How does a helical binder cover a greasy patch while satisfying the charges around it? This site, on a LytTR family DNA-binding domain-containing protein from Cellulosilyticum, mixes isoleucines and methionines with lysine, arginine and glutamate.

Target: MLNFSDENSTYSFRTTVGRVSVSAKEIMYFSYSDRHVYLHTINGVFKTKIVRFKDLEDILKEPEFVSIHRACIVNICYIKSIGGITLIMENGEKLSISRYKMLEMKEKIKALDIVGAY

Starting 92-residue minibinder: MTLESVIKELNKLIEESEKLSDEEVARRAEEIQRKFKKAEKEEKEEIEEEELEILTFIIFLLLRILLLRVRKKFGKKSKAAKIIKEFFKEMQ

All structures and outcomes here come from comparing computed models, and none is measured. Each step makes one or more replacements in the baseline, the best binder so far.

## Step 1

What's the verdict on F57V?

Prediction: Favourable; modelled binding improves greatly, and F57V is kept. In the binder's third helix, valine retains phenylalanine's contacts with target Met102, Met105 and Ile109, and trades Ile97 for Lys106. The smaller side chain may let the helix settle more comfortably.

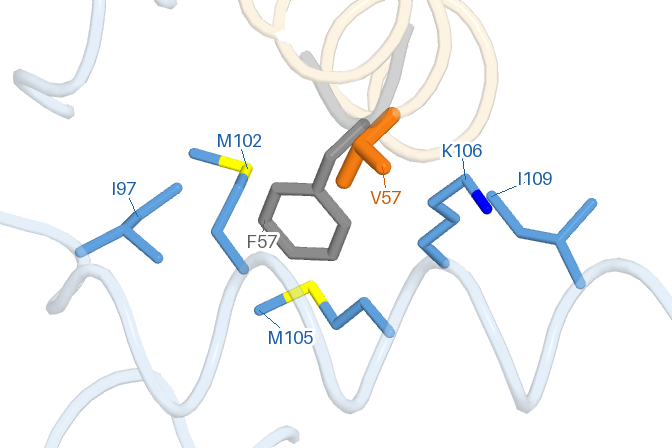
F57V, with the old side chain gray, the new orange, and target Ile97, Met102, Met105, Lys106 and Ile109 blue. In every panel, a dashed line is a polar contact in that particular model; the text counts only contacts that most of the models share.

## Step 2

Is predicted binding diminished in the I65V variant?

Prediction: No; it is enhanced, and I65V joins the baseline. Two turns along the helix, valine keeps target Ile79 but gives up Ile76. That loss does not itself explain the gain.

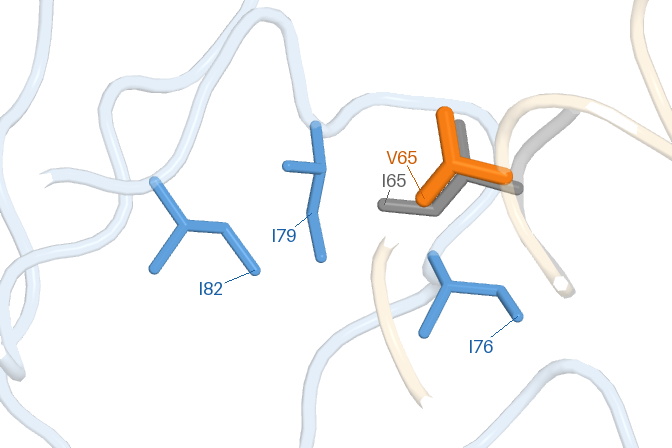
I65V beside target Ile76, Ile79 and Ile82.

## Step 3

Is the R64K variant expected to bind more strongly than the baseline?

Prediction: No, far more weakly. Lysine still lies against target Ile76 and Leu112, but lacks arginine's hydrogen bonds to Tyr118 and the Pro63 backbone. Binder Gln92 also loses hydrogen bonds to the target, which may add to the cost.

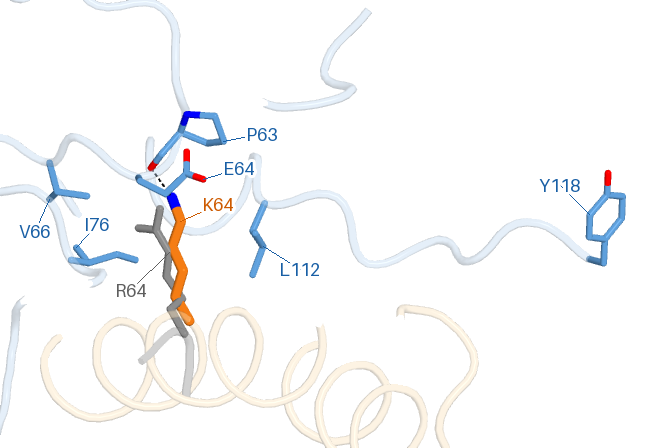
R64K beside target Pro63, Ile76, Leu112 and Tyr118.

## Step 4

Where does the variant with I54A, V57F, R64E and V65A land relative to the baseline?

Prediction: Far below it, with no reliably modelled complex. The alanines trim side chains that met target Met102 and Ile79, the bulky ring returns, and binder position 64 reverses charge. Any of these could contribute.

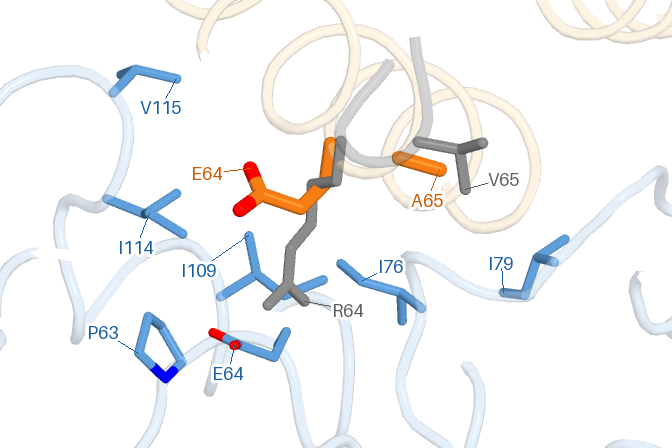
R64E and V65A near target Pro63, Glu64, Ile76 and Ile79.

## Step 5

Is modelled binding impaired by F60L?

Prediction: Yes, impaired. Binder Phe60 rests on target Ile109, whereas leucine only grazes Lys106, Ile109 and Lys110. With these neighbours, leucine seems to fill the space less well.

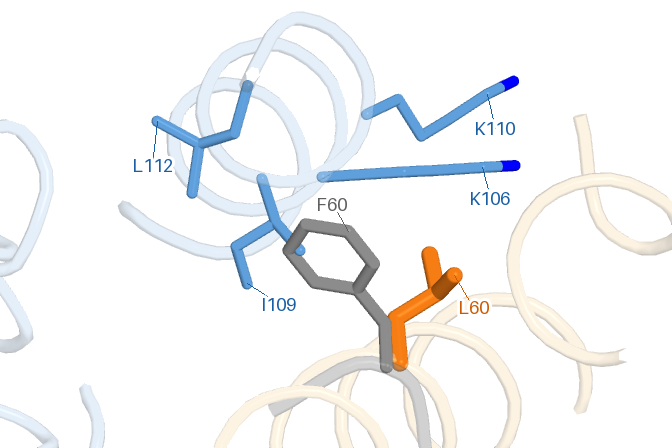
F60L beside target Lys106, Ile109 and Lys110.

## Step 6

What's the verdict on L62A, L67F, R69A and R71F together?

Prediction: Unfavourable, with much weaker computed binding. Binder Ala62 scarcely reaches target Ile82, and Ala69 forfeits arginine's links to target Ile79 and Glu90. Both new rings meet target Tyr118, apparently without making up for the losses.

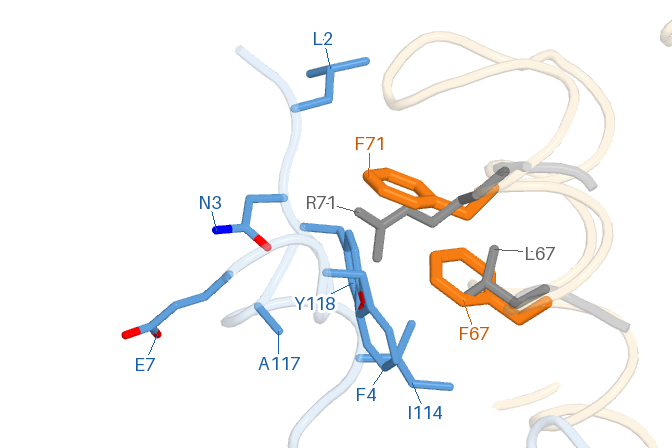
R71F and L67F near target Leu2, Phe4 and Tyr118.

## Step 7

Is predicted binding diminished by E50H, F60V, K85R and M91I?

Prediction: Yes, diminished. Binder position 50 loses its salt bridge to target Arg99, though Val60 still touches target Ile109 and Ile91 gains a backbone hydrogen bond with target Lys110. The missing charge pair is one possible cause among several.

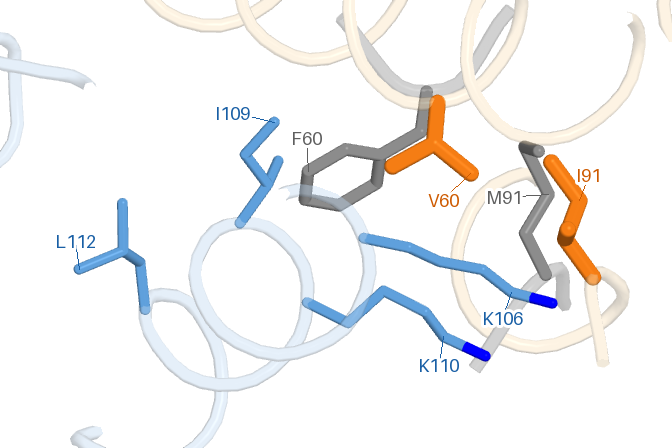
F60V and M91I near target Ile109 and Lys110.

## Step 8

Is the R69Y variant a stronger predicted binder than the baseline?

Prediction: No, far weaker. Binder Arg69 hydrogen-bonds to the backbone of target Ile79 and pairs with Glu90, while tyrosine finds no lasting partner. A neutral ring probably cannot stand in for that flexible, positively charged donor.

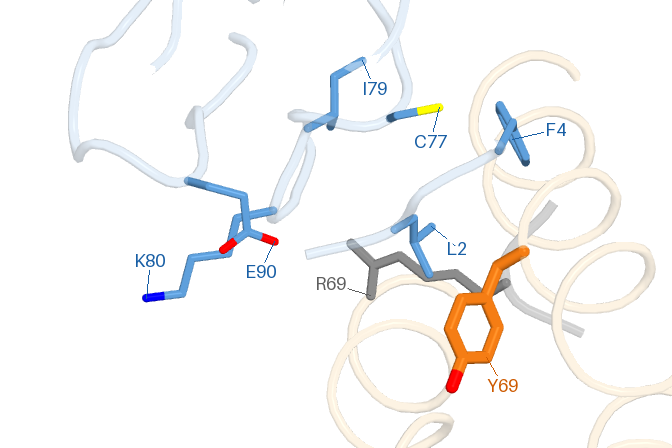
R69Y beside target Ile79, Lys80 and Glu90.

## Step 9

Where does the I14S variant land relative to the baseline?

Prediction: Far below it. Ile14, in the binder's first helix, only brushes target Lys80. Yet with serine the binder shifts, and its Asn11 loses a hydrogen bond to the target's Ile82 backbone. Isoleucine may support the binder's own fold.

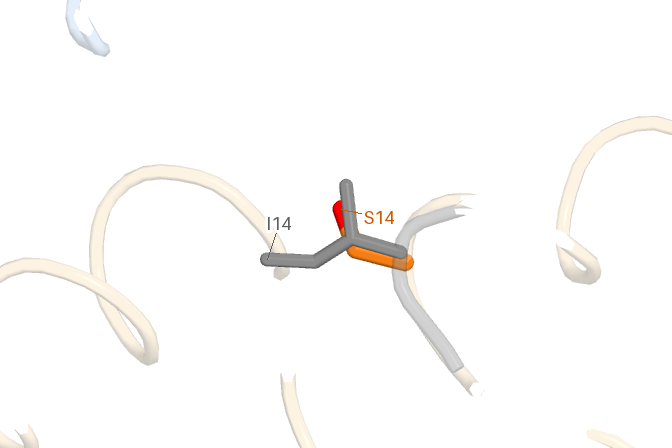
I14S, with the old binder laid onto the new pose.

## Step 10

Is computed binding impaired by E53F, F60L, R64K and K85R?

Prediction: Not at all; it's enhanced, and all four enter the baseline. Binder Phe53 trades a salt bridge with target Lys106 for nonpolar contact spanning Met102, Leu103 and Lys106. The binder repositions, bringing its Leu60 against target Lys106 and Lys110, and its Lys64 against target Ile109. Binder Arg85 hardly reaches the target.

F60L and R64K each hurt alone, so the new seating may be what accommodates them. No single replacement can take the credit.

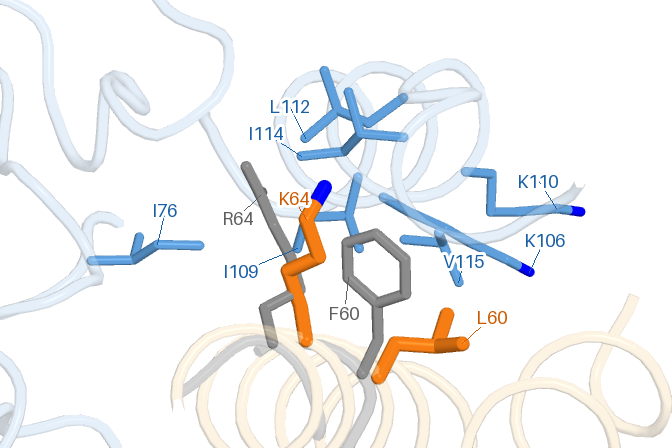
R64K and F60L near target Ile76, Lys106, Ile109 and Lys110.

## Step 11

What's the verdict on K89S?

Prediction: Neutral. Expected binding is about the same, and the baseline keeps lysine. Neither side chain at this fourth-helix position engages the target consistently.

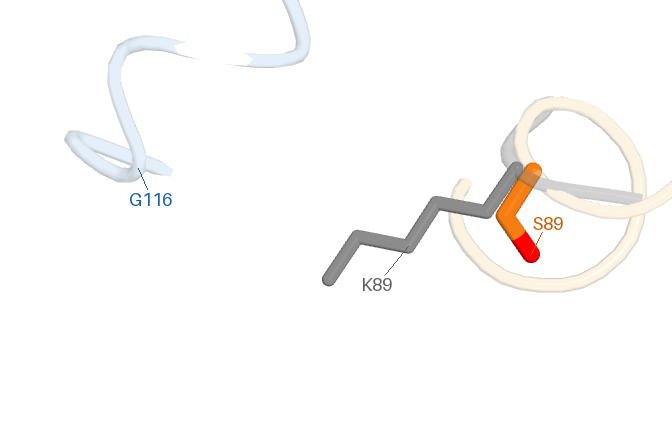
K89S near target Gly116.

## Step 12

Is modelled binding diminished by N11D, K64E, L68Y and R69Q?

Prediction: Yes, sharply, and no dependable pose emerges. The replacements alter binder residues that met target Ile82, Ile76, Phe4 and Glu90. Losing positive charge near target Glu90 may matter, but the effects cannot be separated.

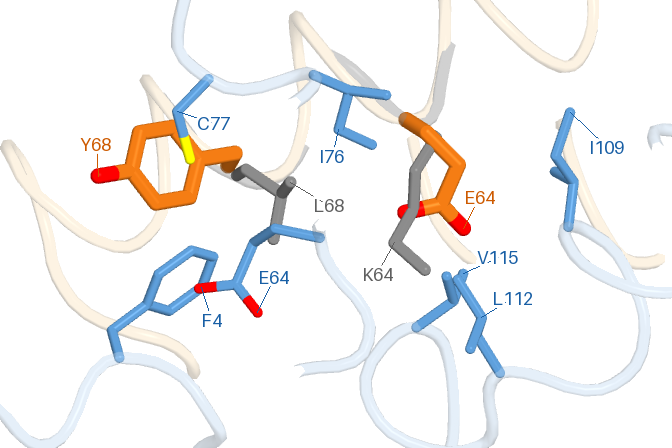
K64E and L68Y, overlaid on the earlier pose, near target Phe4, Glu64 and Ile76.

## Step 13

Do F53S, I54L, K76R and Q92E make a stronger predicted binder than the baseline?

Prediction: No, a weaker one. Binder Ser53 surrenders most of the ring's packing, while loop residues Arg76 and Glu92 lose hydrogen bonds to target Tyr118 and Lys110, respectively. Binder Leu54 adds contact with target Ile85, seemingly too little to compensate.

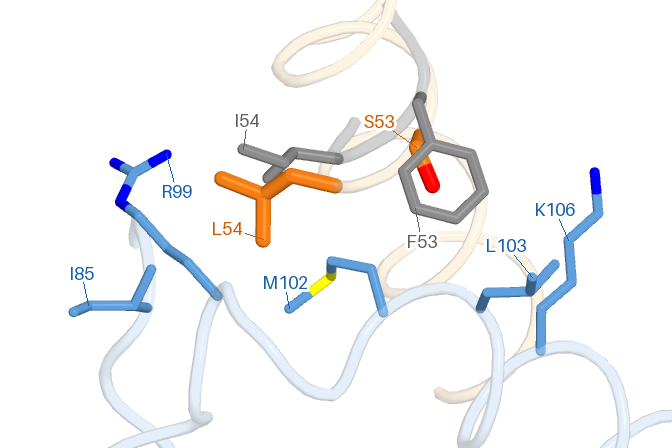
I54L and F53S near target Ile85, Met102, Leu103 and Lys106.

## Step 14

Where does the variant with L60K, L67K, F88Y and Q92I land relative to the baseline?

Prediction: Far below it, and its placement is uncertain. Binder Leu60, Phe88 and Gln92 all lean on target Lys110 in the baseline. A lysine at 60 could repel that residue, and isoleucine cannot supply glutamine's side-chain hydrogen bonding.

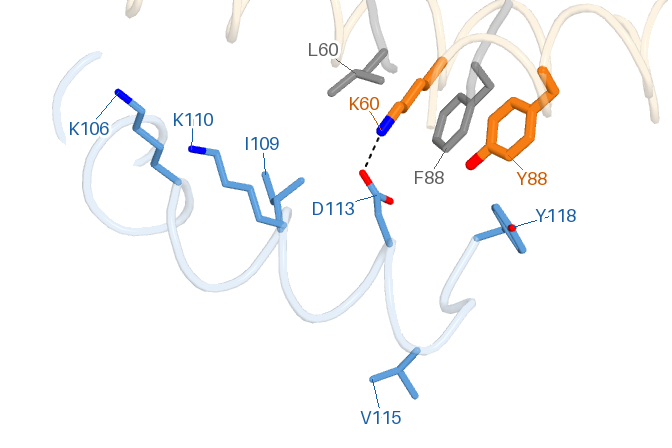
F88Y and L60K near target Lys106, Ile109 and Lys110.

## Step 15

Is predicted binding impaired by V57P?

Prediction: Yes, impaired. Proline keeps valine's contacts with target Met102 and Lys106, but binder Phe53 and Ile54 lose packing. Lacking a backbone NH, proline probably distorts the helix.

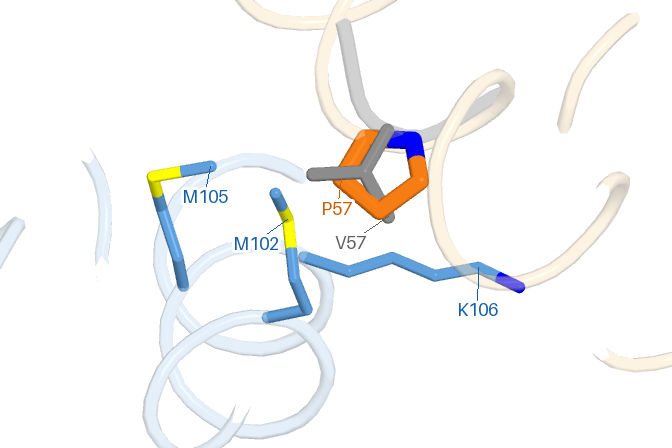
V57P beside target Met102, Met105 and Lys106.

## Step 16

What's the verdict on V57F?

Prediction: Unfavourable, with far weaker modelled binding. The ring adds target Met105 and Ile109 to valine's partners, so touching more residues need not mean fitting better. As in step 1, crowding is a plausible explanation.

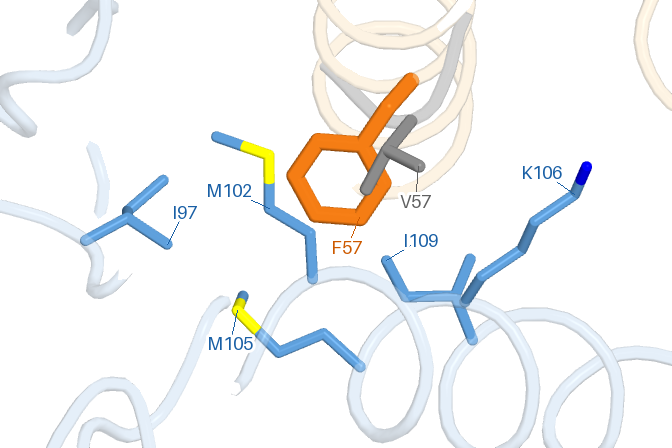
V57F beside target Met102, Met105, Lys106 and Ile109.

## Step 17

Is computed binding diminished by E50G, L68S, R69D and R71Q?

Prediction: Yes, greatly, leaving no trustworthy pose. Binder Ser68 lacks the hydrophobic bulk that covered target Phe4 and Ile76, and Asp69 would put a negative charge near target Glu90. Glycine may also loosen the helix, though none of these effects is isolated.

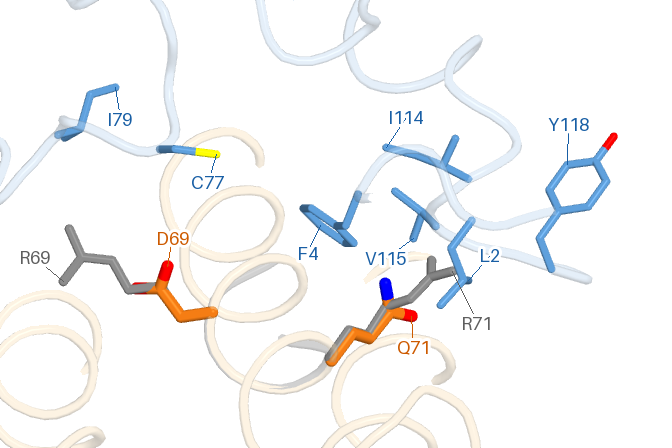
R69D and R71Q, overlaid on the earlier pose, near target Phe4, Ile79 and Tyr118.

## What this target wants

The best design comes from step 10 and carries E53F, F57V, F60L, R64K, I65V and K85R. It is predicted to bind far better than the start, with a confidently modelled interface.

Final sequence: MTLESVIKELNKLIEESEKLSDEEVARRAEEIQRKFKKAEKEEKEEIEEEELFILTVIILLLLKVLLLRVRKKFGKKSKAAKIIREFFKEMQ

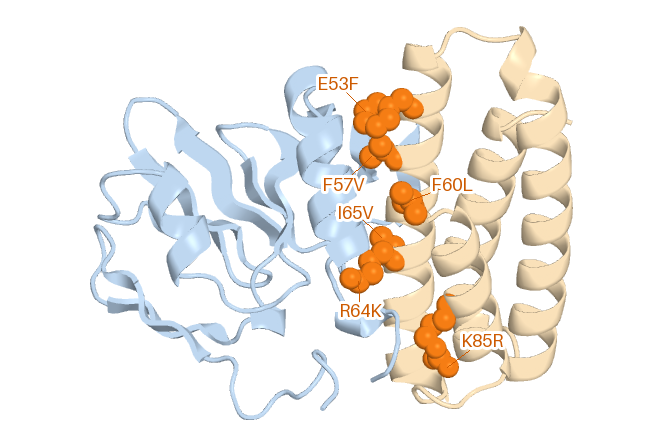
The whole final complex, with the target pale blue, the binder pale orange and changed side chains as orange spheres.

The predictions favour a largely hydrophobic face on the binder's third helix. Phe53, Ile54 and Val57 cover the area around target Met102, while binder Ile58, Leu61, Leu62, Val65 and Leu68 spread over target Ile82, Ile79, Ile76 and Phe4. Compact valines are preferred at 57 and 65. Binder Phe53, Leu60 and Lys64 are supported only as a combination, together with Arg85.

Around that face, the models favour arginine at binder position 69, reaching target Glu90 and the Ile79 backbone. Binder Asn11, Lys76 and Gln92 add hydrogen bonds, and Ile14 is worth keeping despite its slight contact.

In the binder, the predictions argue against phenylalanine or proline at 57, tyrosine at 69 and serine at 14. Acidic residues at 64 or 69 and lysine at 60 also look risky, although they appear only alongside other replacements.